# Side-chain changes in an antibody Fv against a bacterial DUF2442 protein

The target was a bacterial DUF2442 domain-containing protein.

Target sequence (residues unprefixed): MIQGKSVEINENYLQIEVMDGRIISIPLSWYTPLVLASSEQREQFRFIARNTMIEWEDLDLHLDIEEMFRVNLEQAA

Starting Fv (heavy chain H:, light chain L:, each numbered sequentially): VH: QVQLVQSGAEVKKPGASVKVSCKASGYTFTDHSIHWVRQAPGQGLEWMGRIVPKTNATKYAPRLQDRVTMTRDTSTSTVYMELSSLRSEDTAVYYCARDEDASMAYWGQGTTVTVSS VL: DVVMTQSPLSLPVTLGQPASISCKSSQSLYRLFSTRNLNWFQQRPGQSPRRLIYWASTRDSGVPDRFSGSGSGTDFTLKISRVEAEDVGVYYCMQSLYSPRTFGQGTRLEIK

Modelled complex:
């Protein structure tokens, strides 16, 4: 289970820190609801599902943190 | 324990409006959106919209957006759905449901609205 | 609007036998890092809908393990490994990626 610790958003990136210390940067442009949102709306997020997902309820947007780190083990074997 | 208790059945004439209430208990009211879903007799489910109680933000199904209004009263932990310019095809059971996991985990008991002349 | 198409619409099943319900969407329900945008609900006669599955394959609390969900993209499946009498009702899929949220037409499960 990969759990979120913090989220930062700048003009270009959504950055997510997880409890094990890894950080992933995702282009903000991949998510139109975040691009069009005000800075106040971008900050109105919360972690849900025991911190495995990030939700922006006003924007109808949710992201699965484990999918960001998903490894296809069948292909790797 | 999470409960959503809806107002009682309504009978309306075409052209009237109806306002259905959904009182939430067992959780922090402002932490979850409330959806409204209706079901005409013998038919499937139709999503009408949702309200975010913390911000009062709403989103409505495009087919209904000119006639539906969702509001909330945080002091009573209650959401309301008002549907105007009623038609016979609006006859349905109206459900409120609490958002959870981008889905609808807890449902009210339903409110029957009958539109007839 | 995303159209959700269920098959079959009527599903008579012998007690103790498996059942399978298909749900297909008119658009991919894929968004990067949000790929499991499909939900299953059960409505027993005279009752409100009850959530069975969310995130395509996650069983809700209190749902028996004979229910399982699978699929991705446009093709999703609900399976019941051994149908019991209490499973009678109508089953709906719902997509949760696009606005408006949209349901399949429903599948009526009956014991034959």
């Amino acid at each position: 289970m990969i759990q979120g610790k913090s989220v930062e958003i700048n003009e270009n990136y959504l950055q997510i820190e997880v409890m094990d210390g890894r950080i992933i940067s995702i282009p903000l442009s991949w998510y139109t609801p975040l691009v069009l949102a005000s800075s106040e709306q971008r900050e109105q997020f919360r972690f849900i599902a025991r911190n495995t997902m990030i939700e922006w309820e006003d924007l109808d947007l949710h992201l699965d943190i484990e999918e960001m780190f998903r490894v296809n083990l069948e292909q790797a074997a | 324990q999470v409960q959503l208790v809806q107002s009682g059945a309504e009978v309306k004439k075409p052209g009237a409006s109806v306002k259905v209430s959904c009182k939430a208990s067992g959780y922090t009211f402002t932490d979850h959106s409330i959806h409204w879903v209706r079901q005409a007799p013998g038919q499937g489910l139709e999503w009408m919209g949702r309200i975010v109680p913390k911000t009062n933000a709403t989103k409505y199904a495009p087919r209904l957006q000119d006639r539906v209004t969702m509001t909330r009263d945080t002091s009573t932990s209650t959401v309301y759905m008002e549907l105007s310019s009623l038609r016979s095809e609006d006859t349905a059971v109206y459900y409120c449901a609490r958002d959870e996991d981008a889905s609808m985990a807890y449902w009210g008991q339903g409110t029957t609205v009958t539109v007839s002349s | 609007d995303v159209v959700m198409t269920q098959s079959p619409l009527s599903l008579p099943v012998t007690l103790g036998q498996p059942a399978s319900i298909s749900c297909k969407s008119s658009q991919s329900l894929y968004r990067l890092f949000s790929t499991r945008n499909l939900n299953w609900f059960q409505q027993r006669p005279g009752q409100s809908p009850r959530r069975l599955i969310y995130w395509a394959s996650t069983r809700d609390s209190g749902v028996p393990d004979r229910f399982s969900g699978s699929g991705s993209g446009t093709d999703f499946t609900l399976k019941i490994s051994r149908v019991e009498a209490e499973d009678v009702g109508v089953y709906y899929c719902m997509q949760s990626l696009y606005s408006p949220r949209t349901f399949g037409q429903g599948t009526r499960l009956e014991i034959k």

All structures and effects on binding were predicted computationally rather than measured.

## L:F33->R and L:W55->Y

In the starting design, the initial reference, L:F33 of CDR-L1 lay against target residues I26, W30, E67 and M68, with a main-chain hydrogen bond to D64. L:W55 of CDR-L2 rested on A49 and M53. With L:F33->R and L:W55->Y present, the binder's hold was predicted to loosen greatly. No reliable pose emerged. Placing a charge among mostly nonpolar residues and shrinking the tryptophan were both plausible causes.

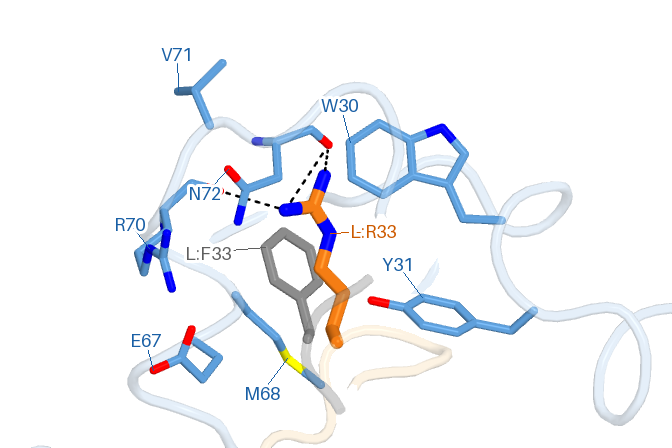
L:F33->R, with the old side chain in gray, the new in orange, and target residues including W30, E67 and M68 in blue. These views use one predicted model apiece and draw its polar contacts as dashes; only those that persist from model to model count as bonds in the text.

## H:T55->D and L:R31->E

H:T55 of CDR-H2 hydrogen-bonded to D58, while L:R31 of CDR-L1 touched Y31 and L61. Following their replacement by aspartate and glutamate, predicted binding was sharply reduced. The complex could not be modelled with confidence, but both changes added negative charge near a surface carrying E57, D58 and D60, which suggested repulsion.

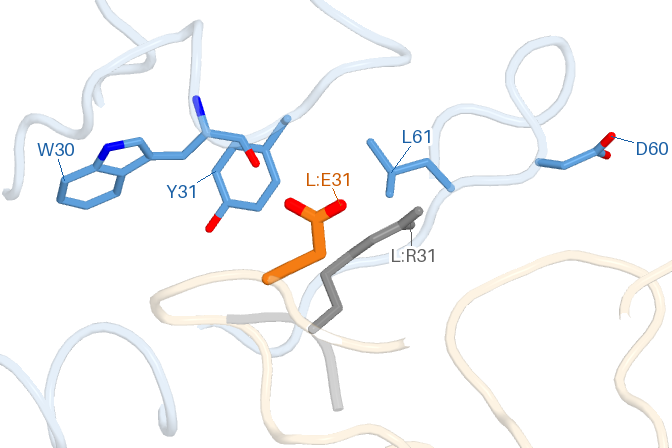
L:R31->E beside target residues W30, Y31, D60 and L61.

## L:L32->Y and L:F33->V

L:L32 contacted W30 and bonded to Y31 through its backbone, next to the L:F33 ring. When tyrosine and valine were put at these respective positions, predicted affinity fell steeply. No dependable binding geometry was found. Valine may have been too short to replace the ring, and tyrosine may have crowded W30.

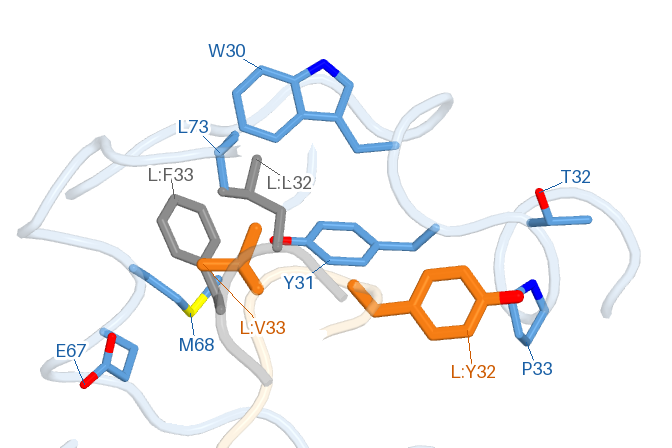
L:L32->Y and L:F33->V with target residues W30, Y31, E67 and M68.

## H:D99->E

H:D99 of CDR-H3 sat close to the like-charged E55 and E57. With glutamate in its place, the binder's hold was predicted to stay about the same, and the reference was kept. The longer side chain remained near both acids, so any repulsion probably persisted. Elsewhere, H:R50 gained a hydrogen bond to the D58 backbone and L:R101 a salt bridge to D60, without evident benefit.

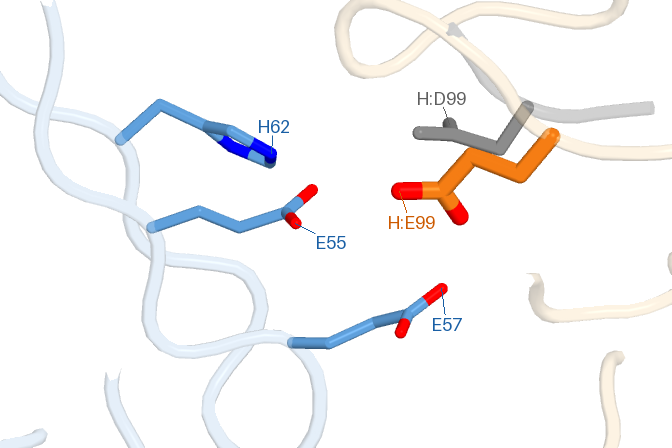
H:D99->E near target residues E55, E57 and H62.

## H:A102->T and L:S34->I

H:A102 of CDR-H3 touched H62, on a target strand. L:S34 of CDR-L1 hydrogen-bonded to the backbone and side chain of H62, contacted L63, and bonded to E67 through its own backbone. Following H:A102->T and L:S34->I, predicted binding was greatly enhanced, and this variant became the reference.

H:T102 still touched H62, while L:I34 exchanged serine's hydrogen bonds for nonpolar contact with H62 and L63. Nearby, L:Y30 engaged E67 and L:L32 settled against Y31, whereas L:R31 left Y31 and L61, and L:T35 lost a hydrogen bond to E67. The strand may have favored hydrophobic cover, although this variant alone could not separate the changes.

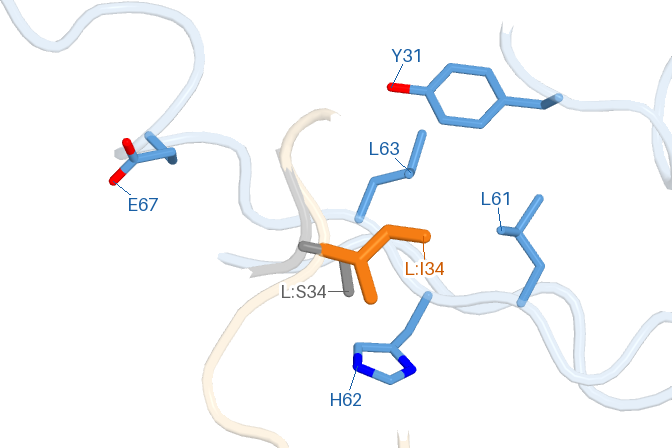
L:S34->I among target residues Y31, L61, H62, L63 and E67.

## H:T102->Y and L:F33->M

H:T102 lay against H62, and L:F33 still occupied the patch formed by I26, W30, E67 and M68. When H:T102->Y and L:F33->M were introduced, predicted affinity dropped markedly, and no credible pose remained. Flexible methionine may have substituted poorly for a flat ring, or tyrosine may have been too bulky beside H62.

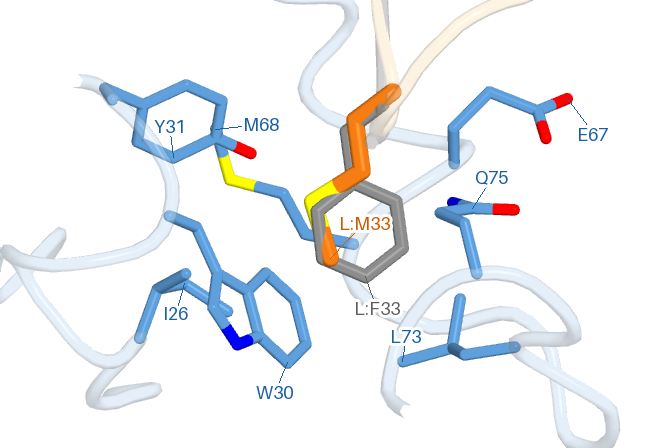
L:F33->M with target residues I26, W30, E67 and M68.

## L:F33->G

This change removed the side chain that met I26, W30, E67 and M68. With glycine present, the modelled hold on the target loosened greatly. The binder could no longer be placed reliably. As a single change, it showed the importance of L:F33, probably through burial of its ring, although glycine could also have made the loop more mobile.

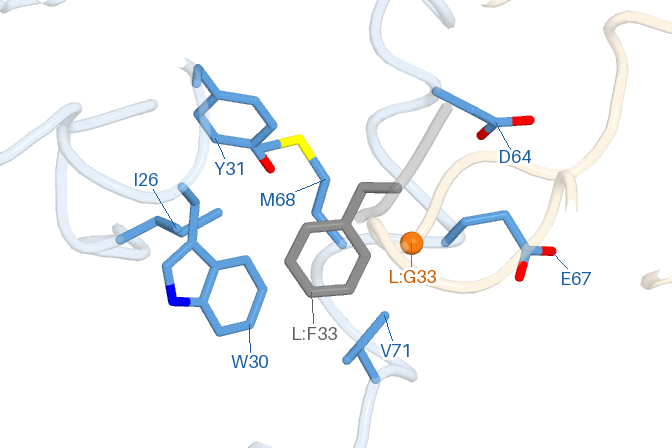
L:F33->G with target residues I26, W30, D64, E67 and M68.

## H:T102->L and L:I34->S

H:T102 and L:I34 both contacted H62, and the isoleucine also reached L63. Following H:T102->L and the reversion L:I34->S, predicted binding was strongly reduced. Serine recovered its hydrogen bonds to H62 and E67, and leucine touched I48 and M53 as well as H62. The pose shifted: H:R50 gained a salt bridge to E57, but H:S33 lost its backbone bond to that residue and H:T55 left D58. Serine's bonds seemed a poor replacement for isoleucine's bulk, though leucine may also have displaced the heavy chain.

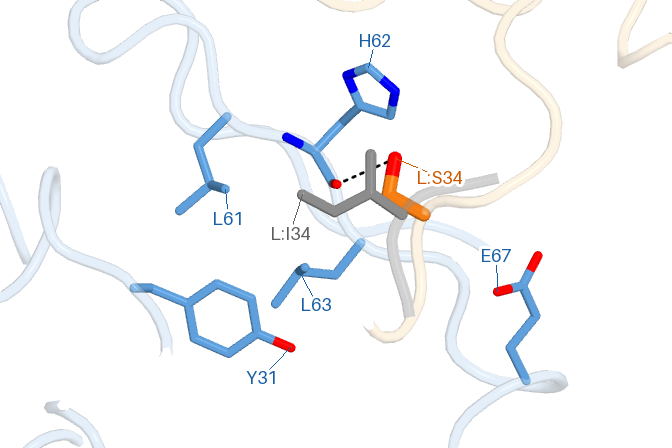
L:I34->S beside target residues L61, H62, L63 and E67.

## H:T102->A and L:A56->V

H:T102 rested on H62, whereas L:A56 of CDR-L2 had no persistent target contact. When alanine was restored at the former and valine put at the latter, predicted affinity roughly held, and the reference was retained. H:A102 only grazed E55 and H62, and L:V56 remained uninvolved. H:V52 gained contact with D58 as H:T55 lost it, and the salt bridge from H:K59 to D60 disappeared. Threonine thus appeared dispensable, pointing to L:I34 as the main source of the earlier gain.

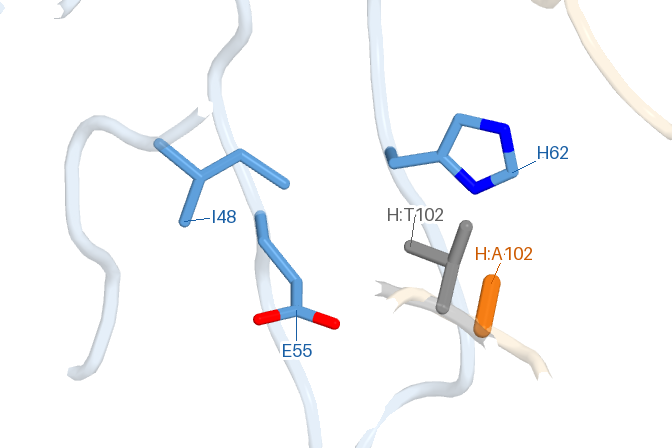
H:T102->A near target residues I48, E55 and H62.

## L:T35->Y

L:T35 of CDR-L1 fitted against D64 and E67, hydrogen-bonding to D64 and, through its backbone, to H62. With tyrosine there, the binder's hold was predicted to weaken severely. No trustworthy pose was obtained. The large ring probably could not fit where a short side chain had presented its hydroxyl to D64.

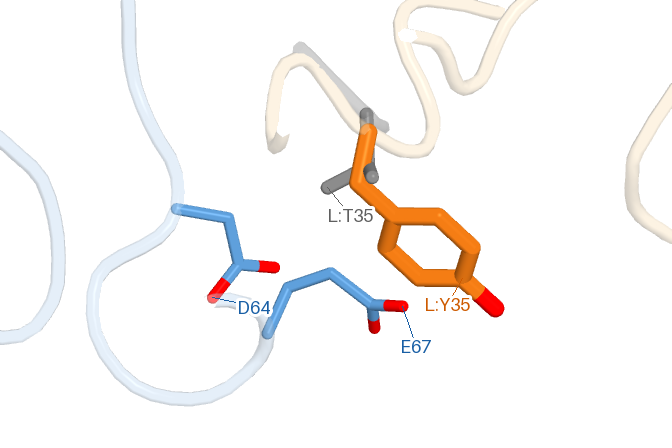
L:T35->Y beside target residues D64 and E67.

## L:W55->I

L:W55 spanned A49, in a target loop, and M53, on a strand. Following its change to isoleucine, predicted binding was greatly reduced. L:I55 reached M53 but not A49, and L:R36 lost its own contact with M53. Hydrophobicity alone seemed insufficient here, as the broad indole probably both covered the surface and supported neighboring side chains.

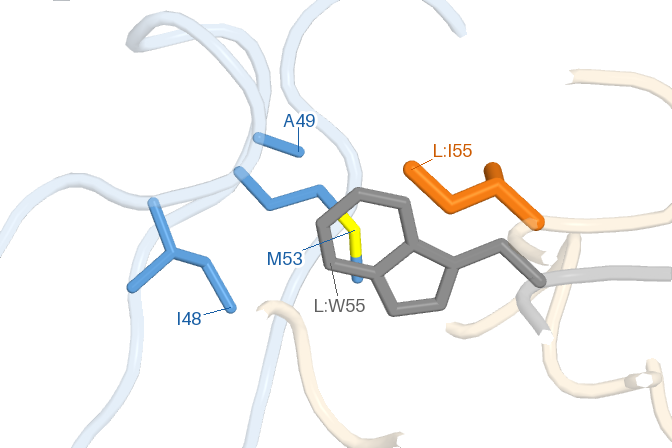
L:W55->I with target residues I48, A49 and M53.

## L:I34->V

L:I34 lay across H62 and L63. When valine was put in its place, predicted affinity fell. The new side chain, shorter by one carbon, kept H62 but no longer reached L63. Since both residues are nonpolar and beta-branched, the difference probably lay in isoleucine's reach.

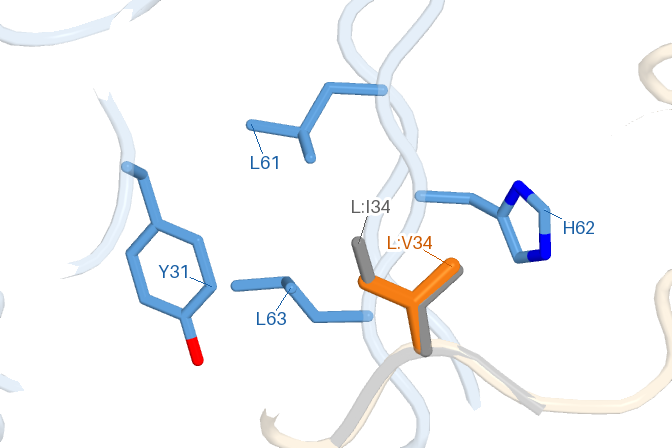
L:I34->V among target residues Y31, L61, H62 and L63.

## H:D31->Y and L:T35->N

H:D31 of CDR-H1 only brushed R46 and E57 in the reference, while L:T35 bonded to H62 and D64. With H:D31->Y and L:T35->N present, the computed hold loosened greatly, and the binding mode became uncertain. Asparagine, although polar, may have lacked the shape needed beside D64, but a penalty from the tyrosine could not be excluded.

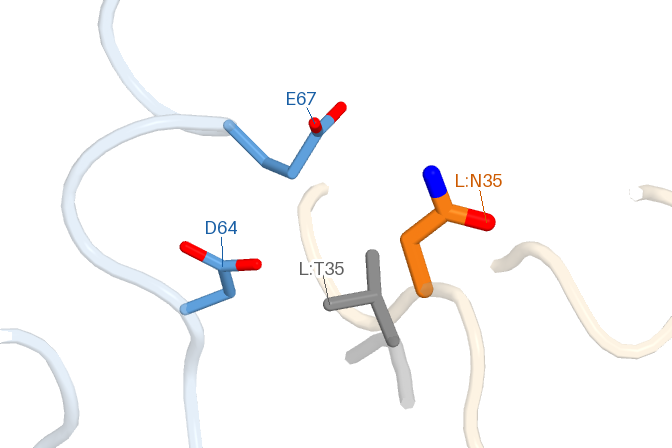
L:T35->N beside target residues D64 and E67.

## L:Y30->E

L:Y30 of CDR-L1 leaned on the helical residue E67 and hydrogen-bonded to it. Following the change to glutamate, predicted binding was reduced. L:E30 made no lasting target contact, and L:I34 lost touch with H62. A carboxylate could not donate tyrosine's hydrogen bond and was probably repelled by E67.

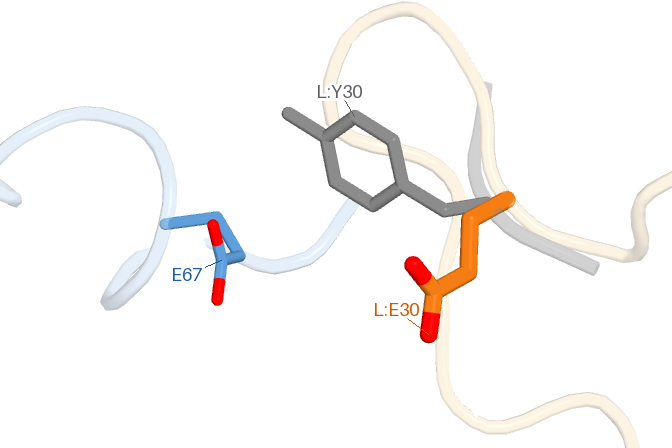
L:Y30->E with target residue E67.

## H:A57->V

H:A57 of CDR-H2 made only glancing contact with D58, in a target helix. When valine was introduced, predicted affinity rose, and this variant became the reference. H:V57 sat against D58, H:R50 formed a salt bridge with D60, and L:R36 formed another with E66. H:D99 also ceased to lie close to E57. The added methyl groups probably filled a small gap, and a slight settling of the complex may have improved the charge pairing.

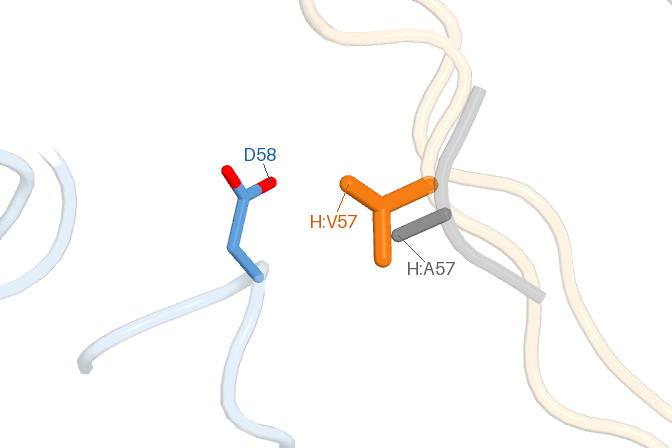
H:A57->V beside target residue D58.

## L:L32->P and L:F33->G

L:L32 contacted W30 and Y31, while L:F33 covered the adjoining nonpolar patch. With proline and glycine in their respective places, the binder's hold was predicted to slacken greatly. The backbone bonds to Y31 and D64 survived, and proline touched W30 and V71, but the ring's contacts vanished and L:I34 withdrew from L61. Main-chain bonding apparently could not compensate for the lost side-chain burial.

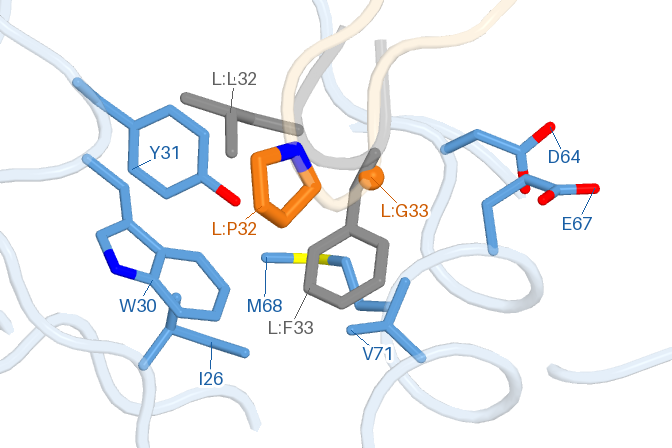
L:L32->P and L:F33->G with target residues W30, Y31, D64 and V71.

## L:T35->A

L:T35 offered its hydroxyl to D64 and also touched E67. Following its truncation to alanine, predicted binding was reduced. L:A35 kept a backbone bond to H62 and lay against M53 and H62, but no longer engaged D64 or E67. L:Y30 and L:I34 lost packing, and H:K59 its salt bridge to D60. Together with the tyrosine and asparagine variants, this suggested a need for both small size and a well-placed hydroxyl.

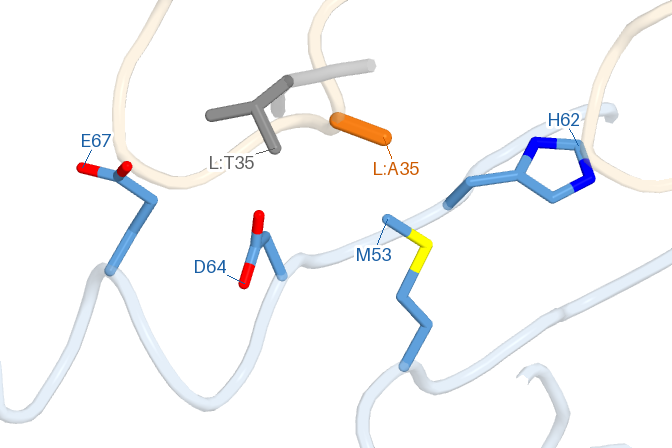
L:T35->A among target residues M53, H62, D64 and E67.

## L:F33->G and L:T35->A

L:F33 and L:T35 flanked L:I34, each bonding to D64 and touching E67. When glycine and alanine were put in together, predicted affinity fell steeply. L:G33 merely skimmed D64, E67 and M68, and L:A35 had no stable contact. L:I34 lost H62, and L:R36 its hydrogen bond to T52. Removing both side chains seemed to release this part of the loop, including its backbone bonds.

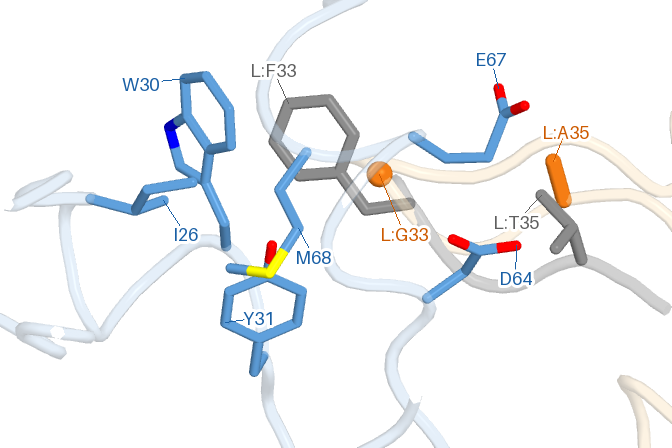
L:F33->G and L:T35->A with target residues I26, W30, D64, E67 and M68.

## The design carrying H:A57->V, H:A102->T and L:S34->I

The best design overall combined these three changes. It was predicted to bind far better than the starting Fv, with an interface modelled at moderate confidence.

Final sequence: VH: QVQLVQSGAEVKKPGASVKVSCKASGYTFTDHSIHWVRQAPGQGLEWMGRIVPKTNVTKYAPRLQDRVTMTRDTSTSTVYMELSSLRSEDTAVYYCARDEDTSMAYWGQGTTVTVSS VL: DVVMTQSPLSLPVTLGQPASISCKSSQSLYRLFITRNLNWFQQRPGQSPRRLIYWASTRDSGVPDRFSGSGSGTDFTLKISRVEAEDVGVYYCMQSLYSPRTFGQGTRLEIK

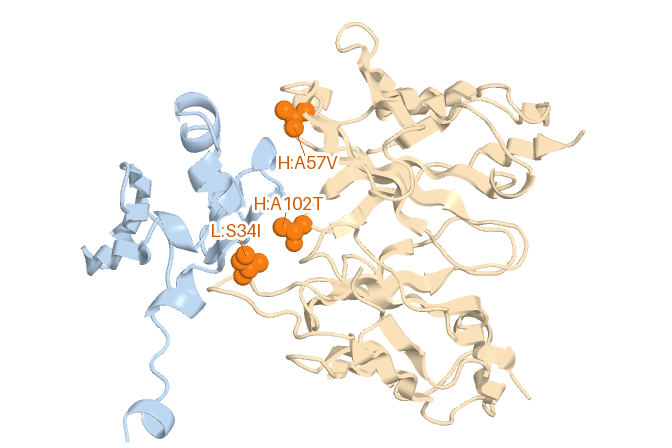
The whole final complex, with the target in pale blue, the binder in pale orange, and side chains that differ from the start as orange spheres.

The predictions favored an interface carried largely by CDR-L1, laid along the target strand from L61 to D64 and the nearby helical residues. They preferred phenylalanine at L:33 against I26, W30 and M68, isoleucine at L:34 to reach L63, threonine at L:35 to bond with D64, and tyrosine at L:30 to meet E67. In CDR-L2, the broad ring of L:W55 suited A49 and M53.

Around the acidic stretch from E57 to D60, the favored design placed a compact valine at H:57, hydroxyl groups at H:S33 and H:T55, and positive charges at H:R50, H:K59 and L:R101, although only the valine was tested alone. Either alanine or threonine appeared acceptable at H:102. The predictions argued against shrinking the hydrophobic anchors, enlarging or truncating L:T35, and adding acidic residues opposite the target's carboxylates. Less certainly, because those changes came in pairs, they also disfavored bulky side chains at H:102.